# Reshaping a minibinder for an Aromia moschata HTH protein

The target was the HTH psq-type domain-containing protein from Aromia moschata, or possibly one domain of it.

Target sequence: MEPKQKIRKKRKIIANHEARMKISQLCEEYQVPRSTVQHILKTKDKIKDACVKIERLQGNCASRKHIG

Starting binder: SLQRMYDTLEPRLNDANFVIRRARRLGKRRTLRRAIRLRNALNRFMIRILRLIIMANDDDPDFRRELRRARRDFKKFDRDSLRAARRLMRAVQ

Modelled complex:
């Protein structure tokens, strides 16, 4: 699978789970193992957490705060 | 691991921020300047680590190379930032 297609598939799985699609439905729709879907969703949380931490560290310039 | 490196640096960032606040109150301008430099260096390296965590979870092809570089750089930065943080904490105690 080409890298761009892998990224698009990963993003679609994340979006559909956030829309409350069950893991079993995601496995069937995208033809991937359950462990692959679970890994994608776990890494989504790690990426989100890292992004939040980067934002906090970059916000140490005195004037920028919660106004996004 | 990346998380271990991040967790190692985080208390030193807290120390640098504490020293900044205290050095301002005490009027210790040299100490303040040094603490700001340490805080900025820690911020930069900690963001570098967080970006590597993102690269690992996005299957970025440059991840292994950038990880090796960061691990090499961390050996010196770990010693230097620890020593700097301890010196700064003593200067405002």
């Amino acid at each position: 699978m080409e890298p761009k297609q892998k990224i698009r598939k990963k993003r679609k799985i994340i979006a559909n789970h956030e829309a409350r699609m069950k893991i079993s439905q995601l496995c069937e729709e995208y033809q991937v193992p359950r462990s692959t879907v679970q890994h994608i969703l776990k890494t989504k949380d790690k990426i989100k957490d890292a992004c939040v931490k980067i934002e906090r560290l970059q916000g140490n310039c005195a004037s920028r705060k919660h106004i996004g | 691991s990346l998380q271990r490196m991040y967790d190692t640096l985080e208390p030193r960032l807290n120390d640098a921020n504490f020293v900044i606040r205290r050095a301002r109150r005490l009027g210790k301008r040299r100490t303040l300047r040094r603490a700001i430099r340490l805080r900025n260096a820690l911020n930069r390296f900690m963001i570098r680590i967080l970006r590597l965590i993102i690269m690992a979870n996005d299957d970025d092809p440059d991840f292994r190379r950038e990880l090796r570089r960061a691990r090499r750089d961390f050996k010196k930065f770990d010693r230097d930032s620890l020593r700097a943080a301890r010196r700064l904490m003593r200067a405002v105690q």

All structures and binding outcomes described here were computed, not measured.

## The middle of the binder's second helix

The first candidate, Asn43Tyr with Leu50Tyr, was predicted to bind far less tightly than the starting design, which remained the template, the best design so far. Binder Leu50 had nestled against target Ala50, Lys53 and Ile54, while binder Asn43 grazed target Leu57 and Asn60. The candidate could not be placed reliably. Tyrosine may have been too bulky for the leucine's site, though either swap could have been responsible.

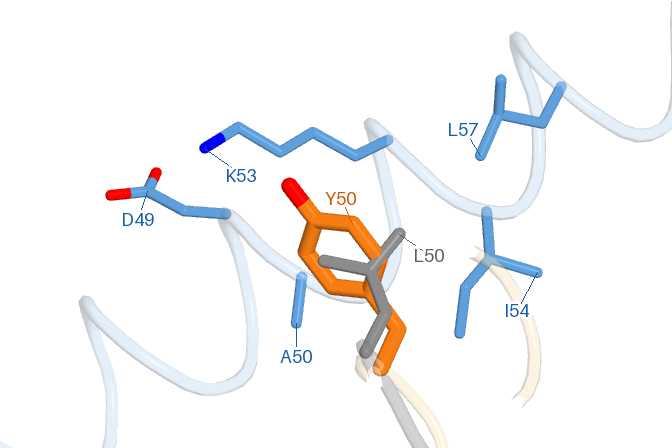
Leu50Tyr laid onto the template's pose, with the old side chain gray, the new one orange, and target residues including Ala50, Lys53 and Ile54 blue. These views use one predicted model apiece and draw its polar contacts as dashes; the text goes by what most predictions agree on, which may be fewer bonds.

Introducing Met46Gln and Ile53Thr sharply lowered predicted affinity and left no dependable pose. Binder Met46 had rested on target Leu57, and binder Ile53 had brushed target Ala50. Both swaps put polar groups where nonpolar surfaces had met, which probably made burial less favorable.

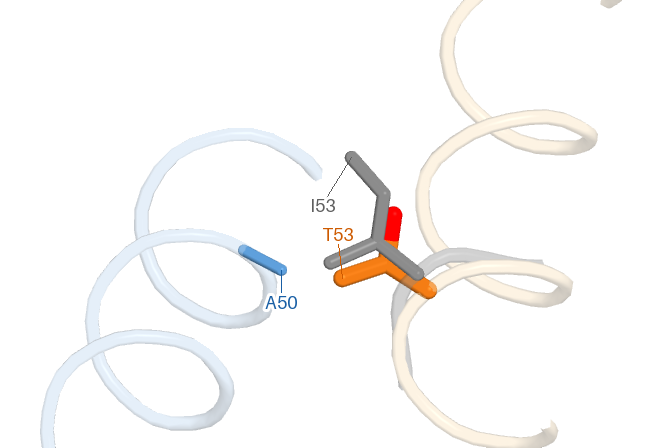
Ile53Thr laid onto the template's pose beside target Ala50.

## The rim of the interface

According to the model, Arg39Thr with Asp58Tyr decreased binding and made the pose uncertain. Binder Arg39 had only skimmed target Asn60, as binder loop residue Asp58 had target Ile47. Such faint contacts did not explain the loss.

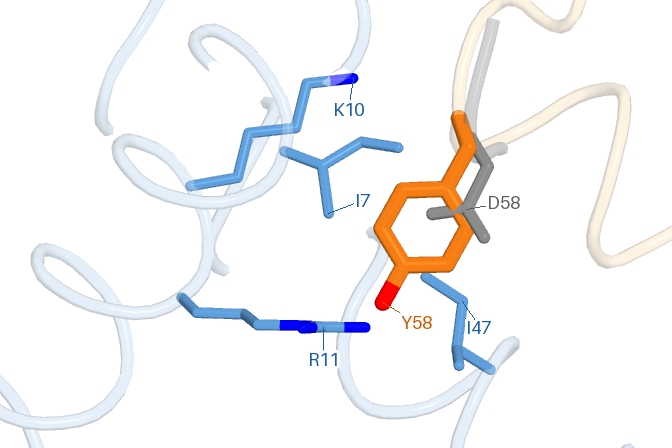
Asp58Tyr with target Ile7, Lys10, Arg11 and Ile47.

The candidate with Tyr6Phe and Arg37Asn seemed, in the prediction, to bind less strongly than the template. Tyr6, on the binder's first helix, had leaned on target Lys53, while binder Arg37 had no lasting partner. Phenylalanine removed only a hydroxyl, and without a trustworthy pose the cause stayed unclear.

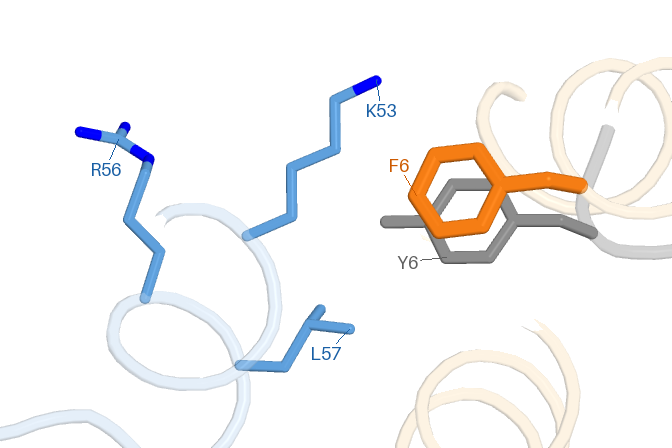
Tyr6Phe with target Lys53, Arg56 and Leu57.

Following Asn40Ala and Asn43Thr, the target was expected to be bound about as well as by the template. Binder position 40 made no steady contact either way. Binder Thr43 settled against target Leu57, which asparagine had only grazed, but this brought no clear gain, and neither swap was kept.

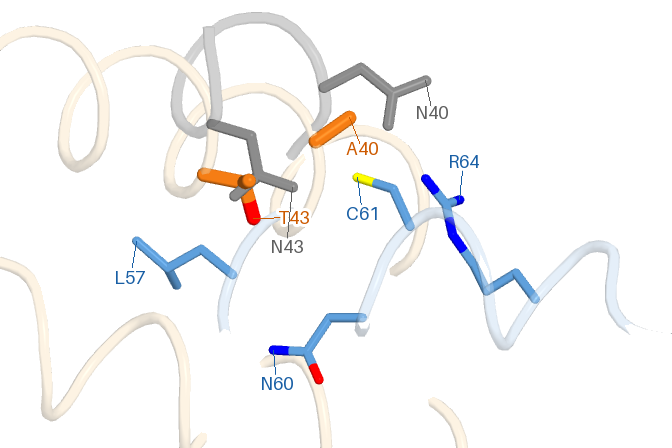
Asn43Thr and Asn40Ala with target Leu57, Asn60, Cys61 and Arg64.

The Tyr6Leu and Asp58Asn candidate was computed to bind about as tightly as the template, and was set aside. Binder Leu6 gave up the contact with target Lys53, while binder Asn58 still brushed target Ile47. The aromatic ring's packing therefore looked dispensable.

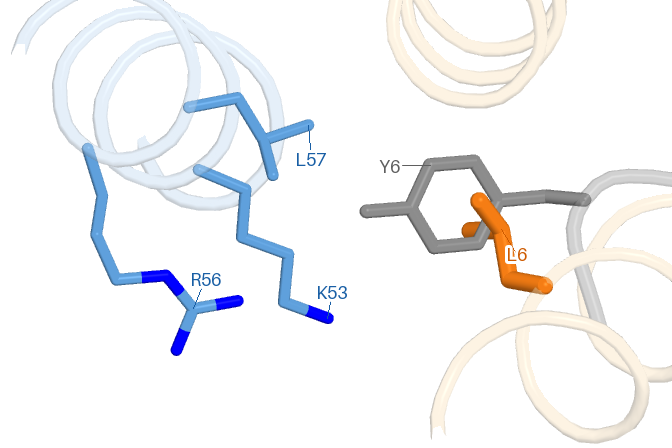
Tyr6Leu with target Lys53, Arg56 and Leu57.

Introducing Asn43Lys raised predicted affinity, and this candidate became the template. Where asparagine had made only glancing contact, binder Lys43 lay against target Leu57 and hydrogen-bonded to its backbone. Lysine offered both a long hydrocarbon stem for packing and a terminal amine to donate a hydrogen bond, a likely reason for the gain. Because the swap came alone, the credit was its own.

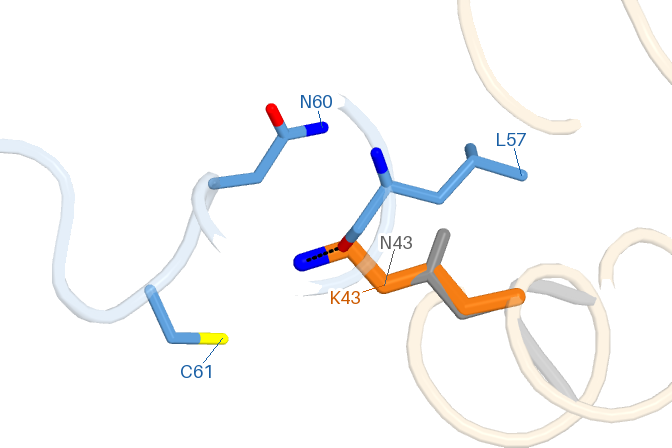
Asn43Lys with target Leu57, Asn60 and Cys61, the old binder laid onto the new pose.

According to the model, Phe18Arg left binding essentially unaffected. Neither side chain at this site on the binder's first helix engaged the target steadily, which probably explained why so large a chemical change mattered so little. It was not retained.

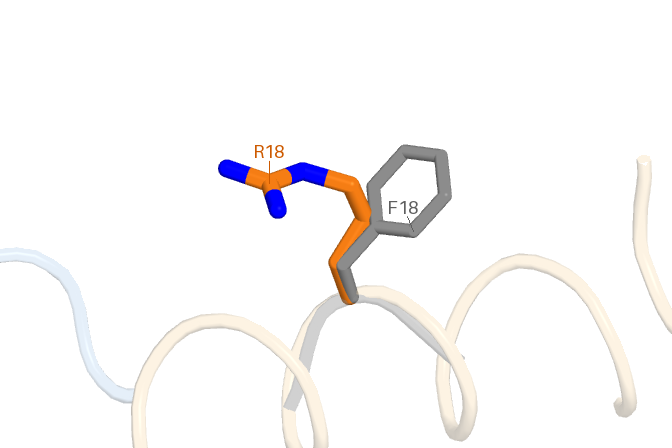
Phe18Arg, the old binder laid onto the new pose, with no target residue near enough to draw.

## The target surface from Ala50 to Leu57

With Lys43Arg and Leu50Gly, modelled binding appeared far weaker than the template's, and no reliable pose emerged. Arginine preserved the positive charge of binder Lys43, but glycine deleted the side chain that had covered target Ala50, Lys53 and Ile54. Since glycine also tends to loosen helices, it was the likelier culprit, though it was not tested alone.

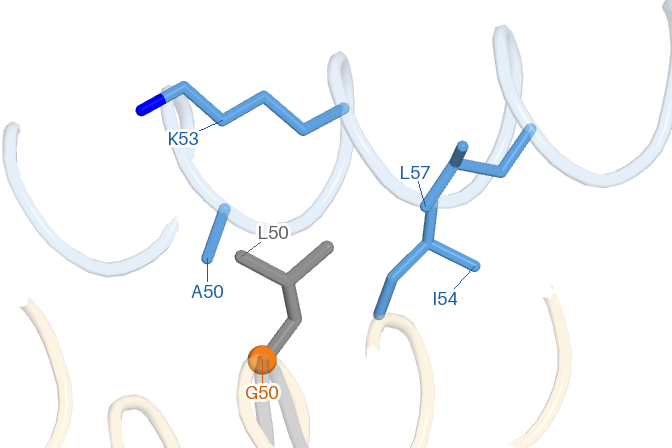
Leu50Gly laid onto the template's pose, with target Ala50, Lys53, Ile54 and Leu57.

Following Asn17His and Lys43Phe, the target was predicted to be bound far worse, with no convincing placement. Binder Asn17 had lacked a steady partner, so suspicion fell on position 43, where phenylalanine could not hydrogen-bond to the backbone of target Leu57. Asparagine and threonine had managed without that bond, however, suggesting that the ring's bulk also mattered.

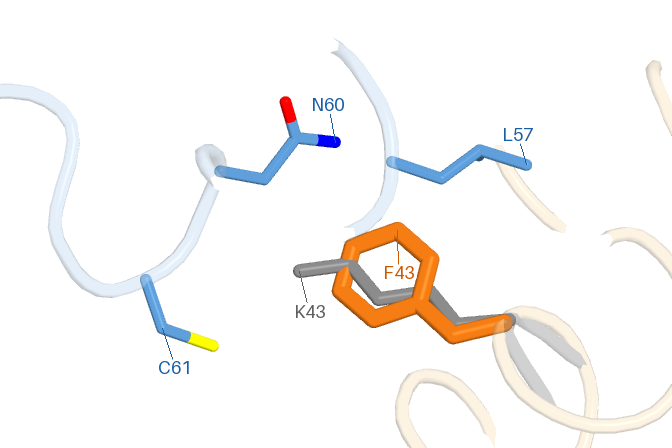
Lys43Phe laid onto the template's pose, with target Leu57, Asn60 and Cys61.

## The C-terminal turns of the second helix

The Ile54Leu and Asp62Glu candidate was predicted to bind about as tightly as the template. In the Lys43 template, binder Ile54 reached target Ile7 and Cys51 as well as Ala50, and its backbone hydrogen-bonded to target Lys10. Leucine, similar in size and equally nonpolar, preserved all of this and added target Ile47. Glu62, on the binder's third helix, lightly touched target Pro3 and Lys6, where aspartate had made no steady contact. Neither swap was carried forward.

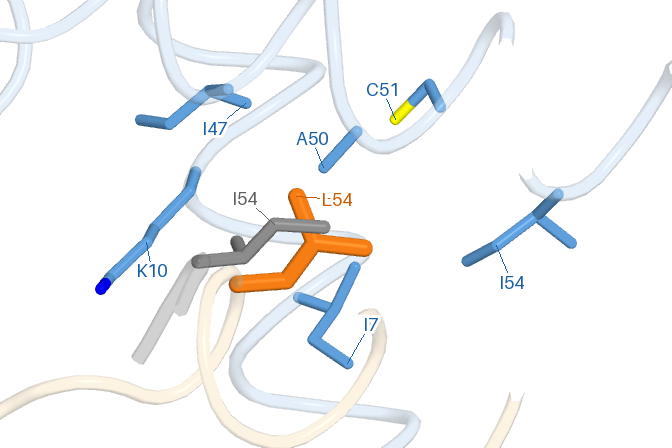
Ile54Leu with target Ile7, Lys10, Ile47, Ala50 and Cys51.

Introducing Ile53Ala and Ile54Phe greatly lowered computed affinity and left the pose unresolved. Alanine shortened a binder side chain that had lain against target Lys46, while phenylalanine brought a rigid ring to the site by target Ile7, Ala50 and Cys51. Lost packing, crowding where leucine had fitted, or both could have caused the drop.

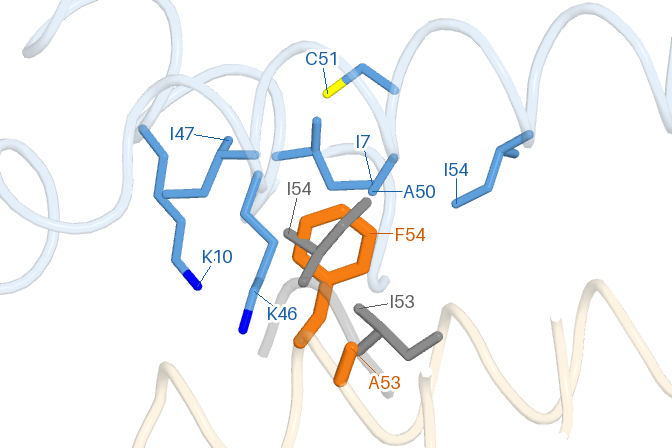
Ile54Phe and Ile53Ala with target residues including Ile7, Lys46, Ala50 and Cys51.

According to the model, Thr31Ile with Asn57Gln increased binding, and both swaps entered the template. Binder position 31 had no stable target contact before or after. Binder Asn57 had touched target Thr43, Lys46 and Ile47 in the starting design, but had lost those partners in the Lys43 template. The longer glutamine reached target Lys10, and binder Asp62 gained a salt bridge to target Lys6. Extra reach plausibly helped, although an indirect effect of Thr31Ile could not be excluded.

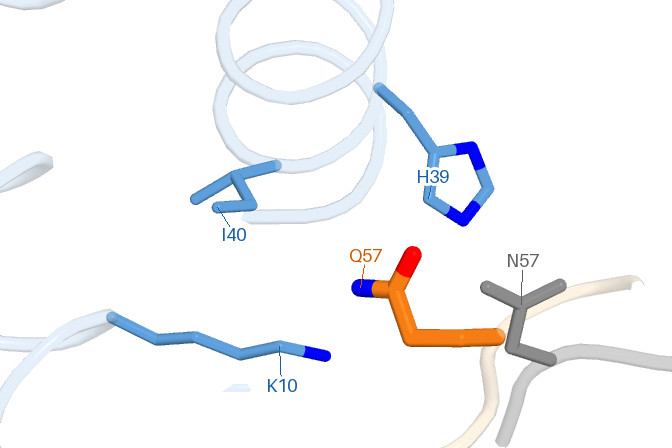
Asn57Gln with target Lys10, His39 and Ile40.

## The nonpolar patches around target Ile54 and Ile7

The candidate with Ile47Tyr and Leu50Lys seemed to bind far less strongly in the prediction, and had no credible pose. Binder Ile47 had sat against target Ile54, Leu57 and Gln58, one helical turn from binder Leu50. Tyrosine may have crowded this patch, while lysine brought a positive charge to a largely nonpolar site beside target Lys53.

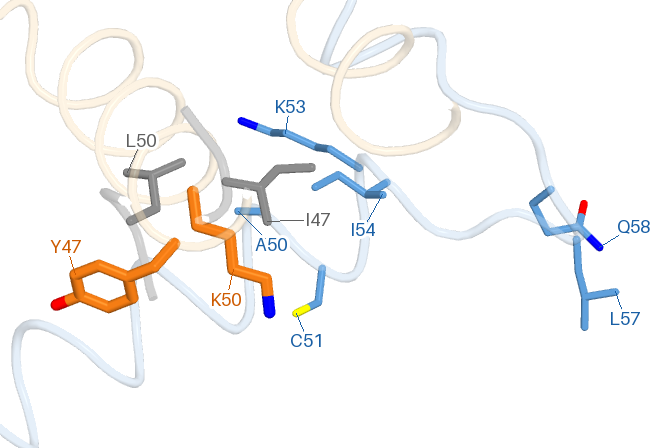
Leu50Lys and Ile47Tyr with target Ala50, Lys53, Ile54, Leu57 and Gln58.

Following Ile20Val and Met55Leu, the target was expected to be bound better, and the template took on both swaps. Binder position 20 had no regular contact in either form. Binder Leu55 kept methionine's contacts with target Pro3 and Ile7 and added target Lys6, so the branched, less flexible side chain may have fitted more snugly. The swaps were not separated, but together they won despite losing the salt bridge from binder Asp62 to target Lys6.

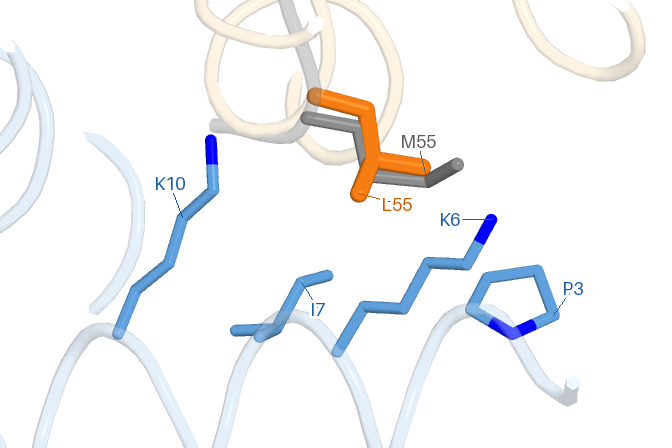
Met55Leu with target Pro3, Lys6, Ile7 and Lys10.

The Lys43Glu and Ile47Phe candidate was computed to bind far less tightly than the template and could not be positioned with confidence. Binder Lys43 had still rested on target Leu57, by now without its hydrogen bond, and glutamate shortened that side chain and reversed its charge. Phenylalanine, like tyrosine before it, may have been too large beside target Ile54, Leu57 and Gln58. Each swap's share remained unknown.

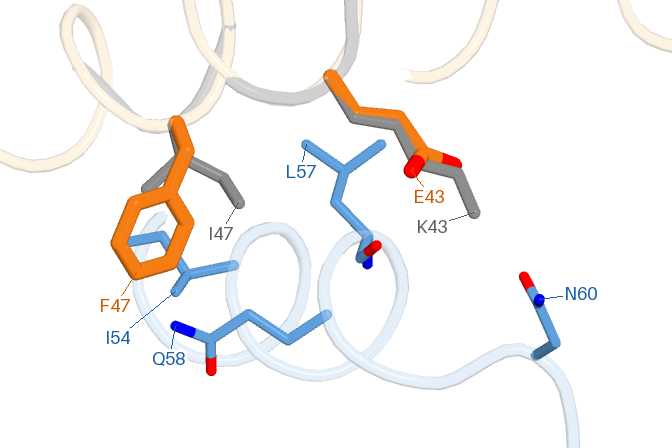
Ile47Phe and Lys43Glu laid onto the template's pose, with target Ile54, Leu57, Gln58 and Asn60.

## The whole interface

The best design carried Ile20Val, Thr31Ile, Asn43Lys, Met55Leu and Asn57Gln. It was predicted to bind far better than the start, with a confidently modelled interface.

Final binder: SLQRMYDTLEPRLNDANFVVRRARRLGKRRILRRAIRLRNALKRFMIRILRLIILAQDDDPDFRRELRRARRDFKKFDRDSLRAARRLMRAVQ

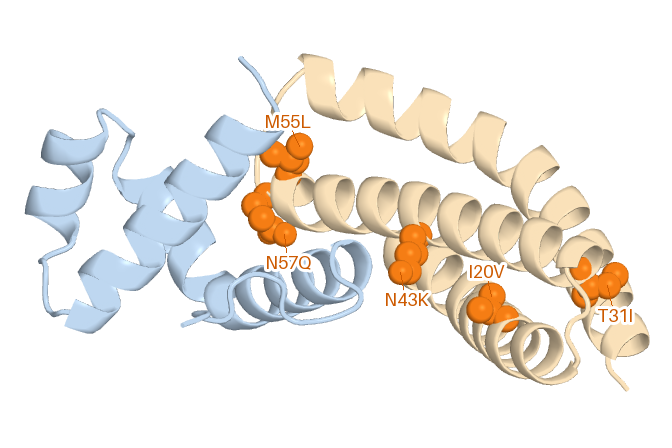
The final complex, with the target pale blue, the binder pale orange and side chains that differ from the start as orange spheres.

The predictions favored a stripe of medium-sized nonpolar side chains along the binder's second helix. Binder Met46, Ile47 and Leu50 together covered target Ala50, Lys53, Ile54, Leu57 and Gln58, while binder Ile53 met target Lys46. Binder position 54 accepted isoleucine or leucine against target Ile7, Ile47 and Ala50, with its backbone bonded to target Lys10.

At one end of the stripe, the predictions favored binder Lys43 against target Leu57, the only gain traced to a single swap. At the other, with less certain individual credit, they favored binder Leu55 against target Pro3, Lys6 and Ile7, and binder Gln57, which finally hydrogen-bonded to target His39 and touched target Thr43. Binder Asp58 and Asp60 formed salt bridges with target Lys10 and Lys6 respectively, suggesting that an acidic loop suited this basic patch. Binder Arg51 lay against target Lys4 and Ile7 despite the nearby like charge.

The changes to avoid, all inferred from paired swaps, were aromatic rings at binder positions 43, 47, 50 and 54, glycine or lysine at 50, glutamate at 43, and polar or much smaller side chains in place of Met46 and Ile53.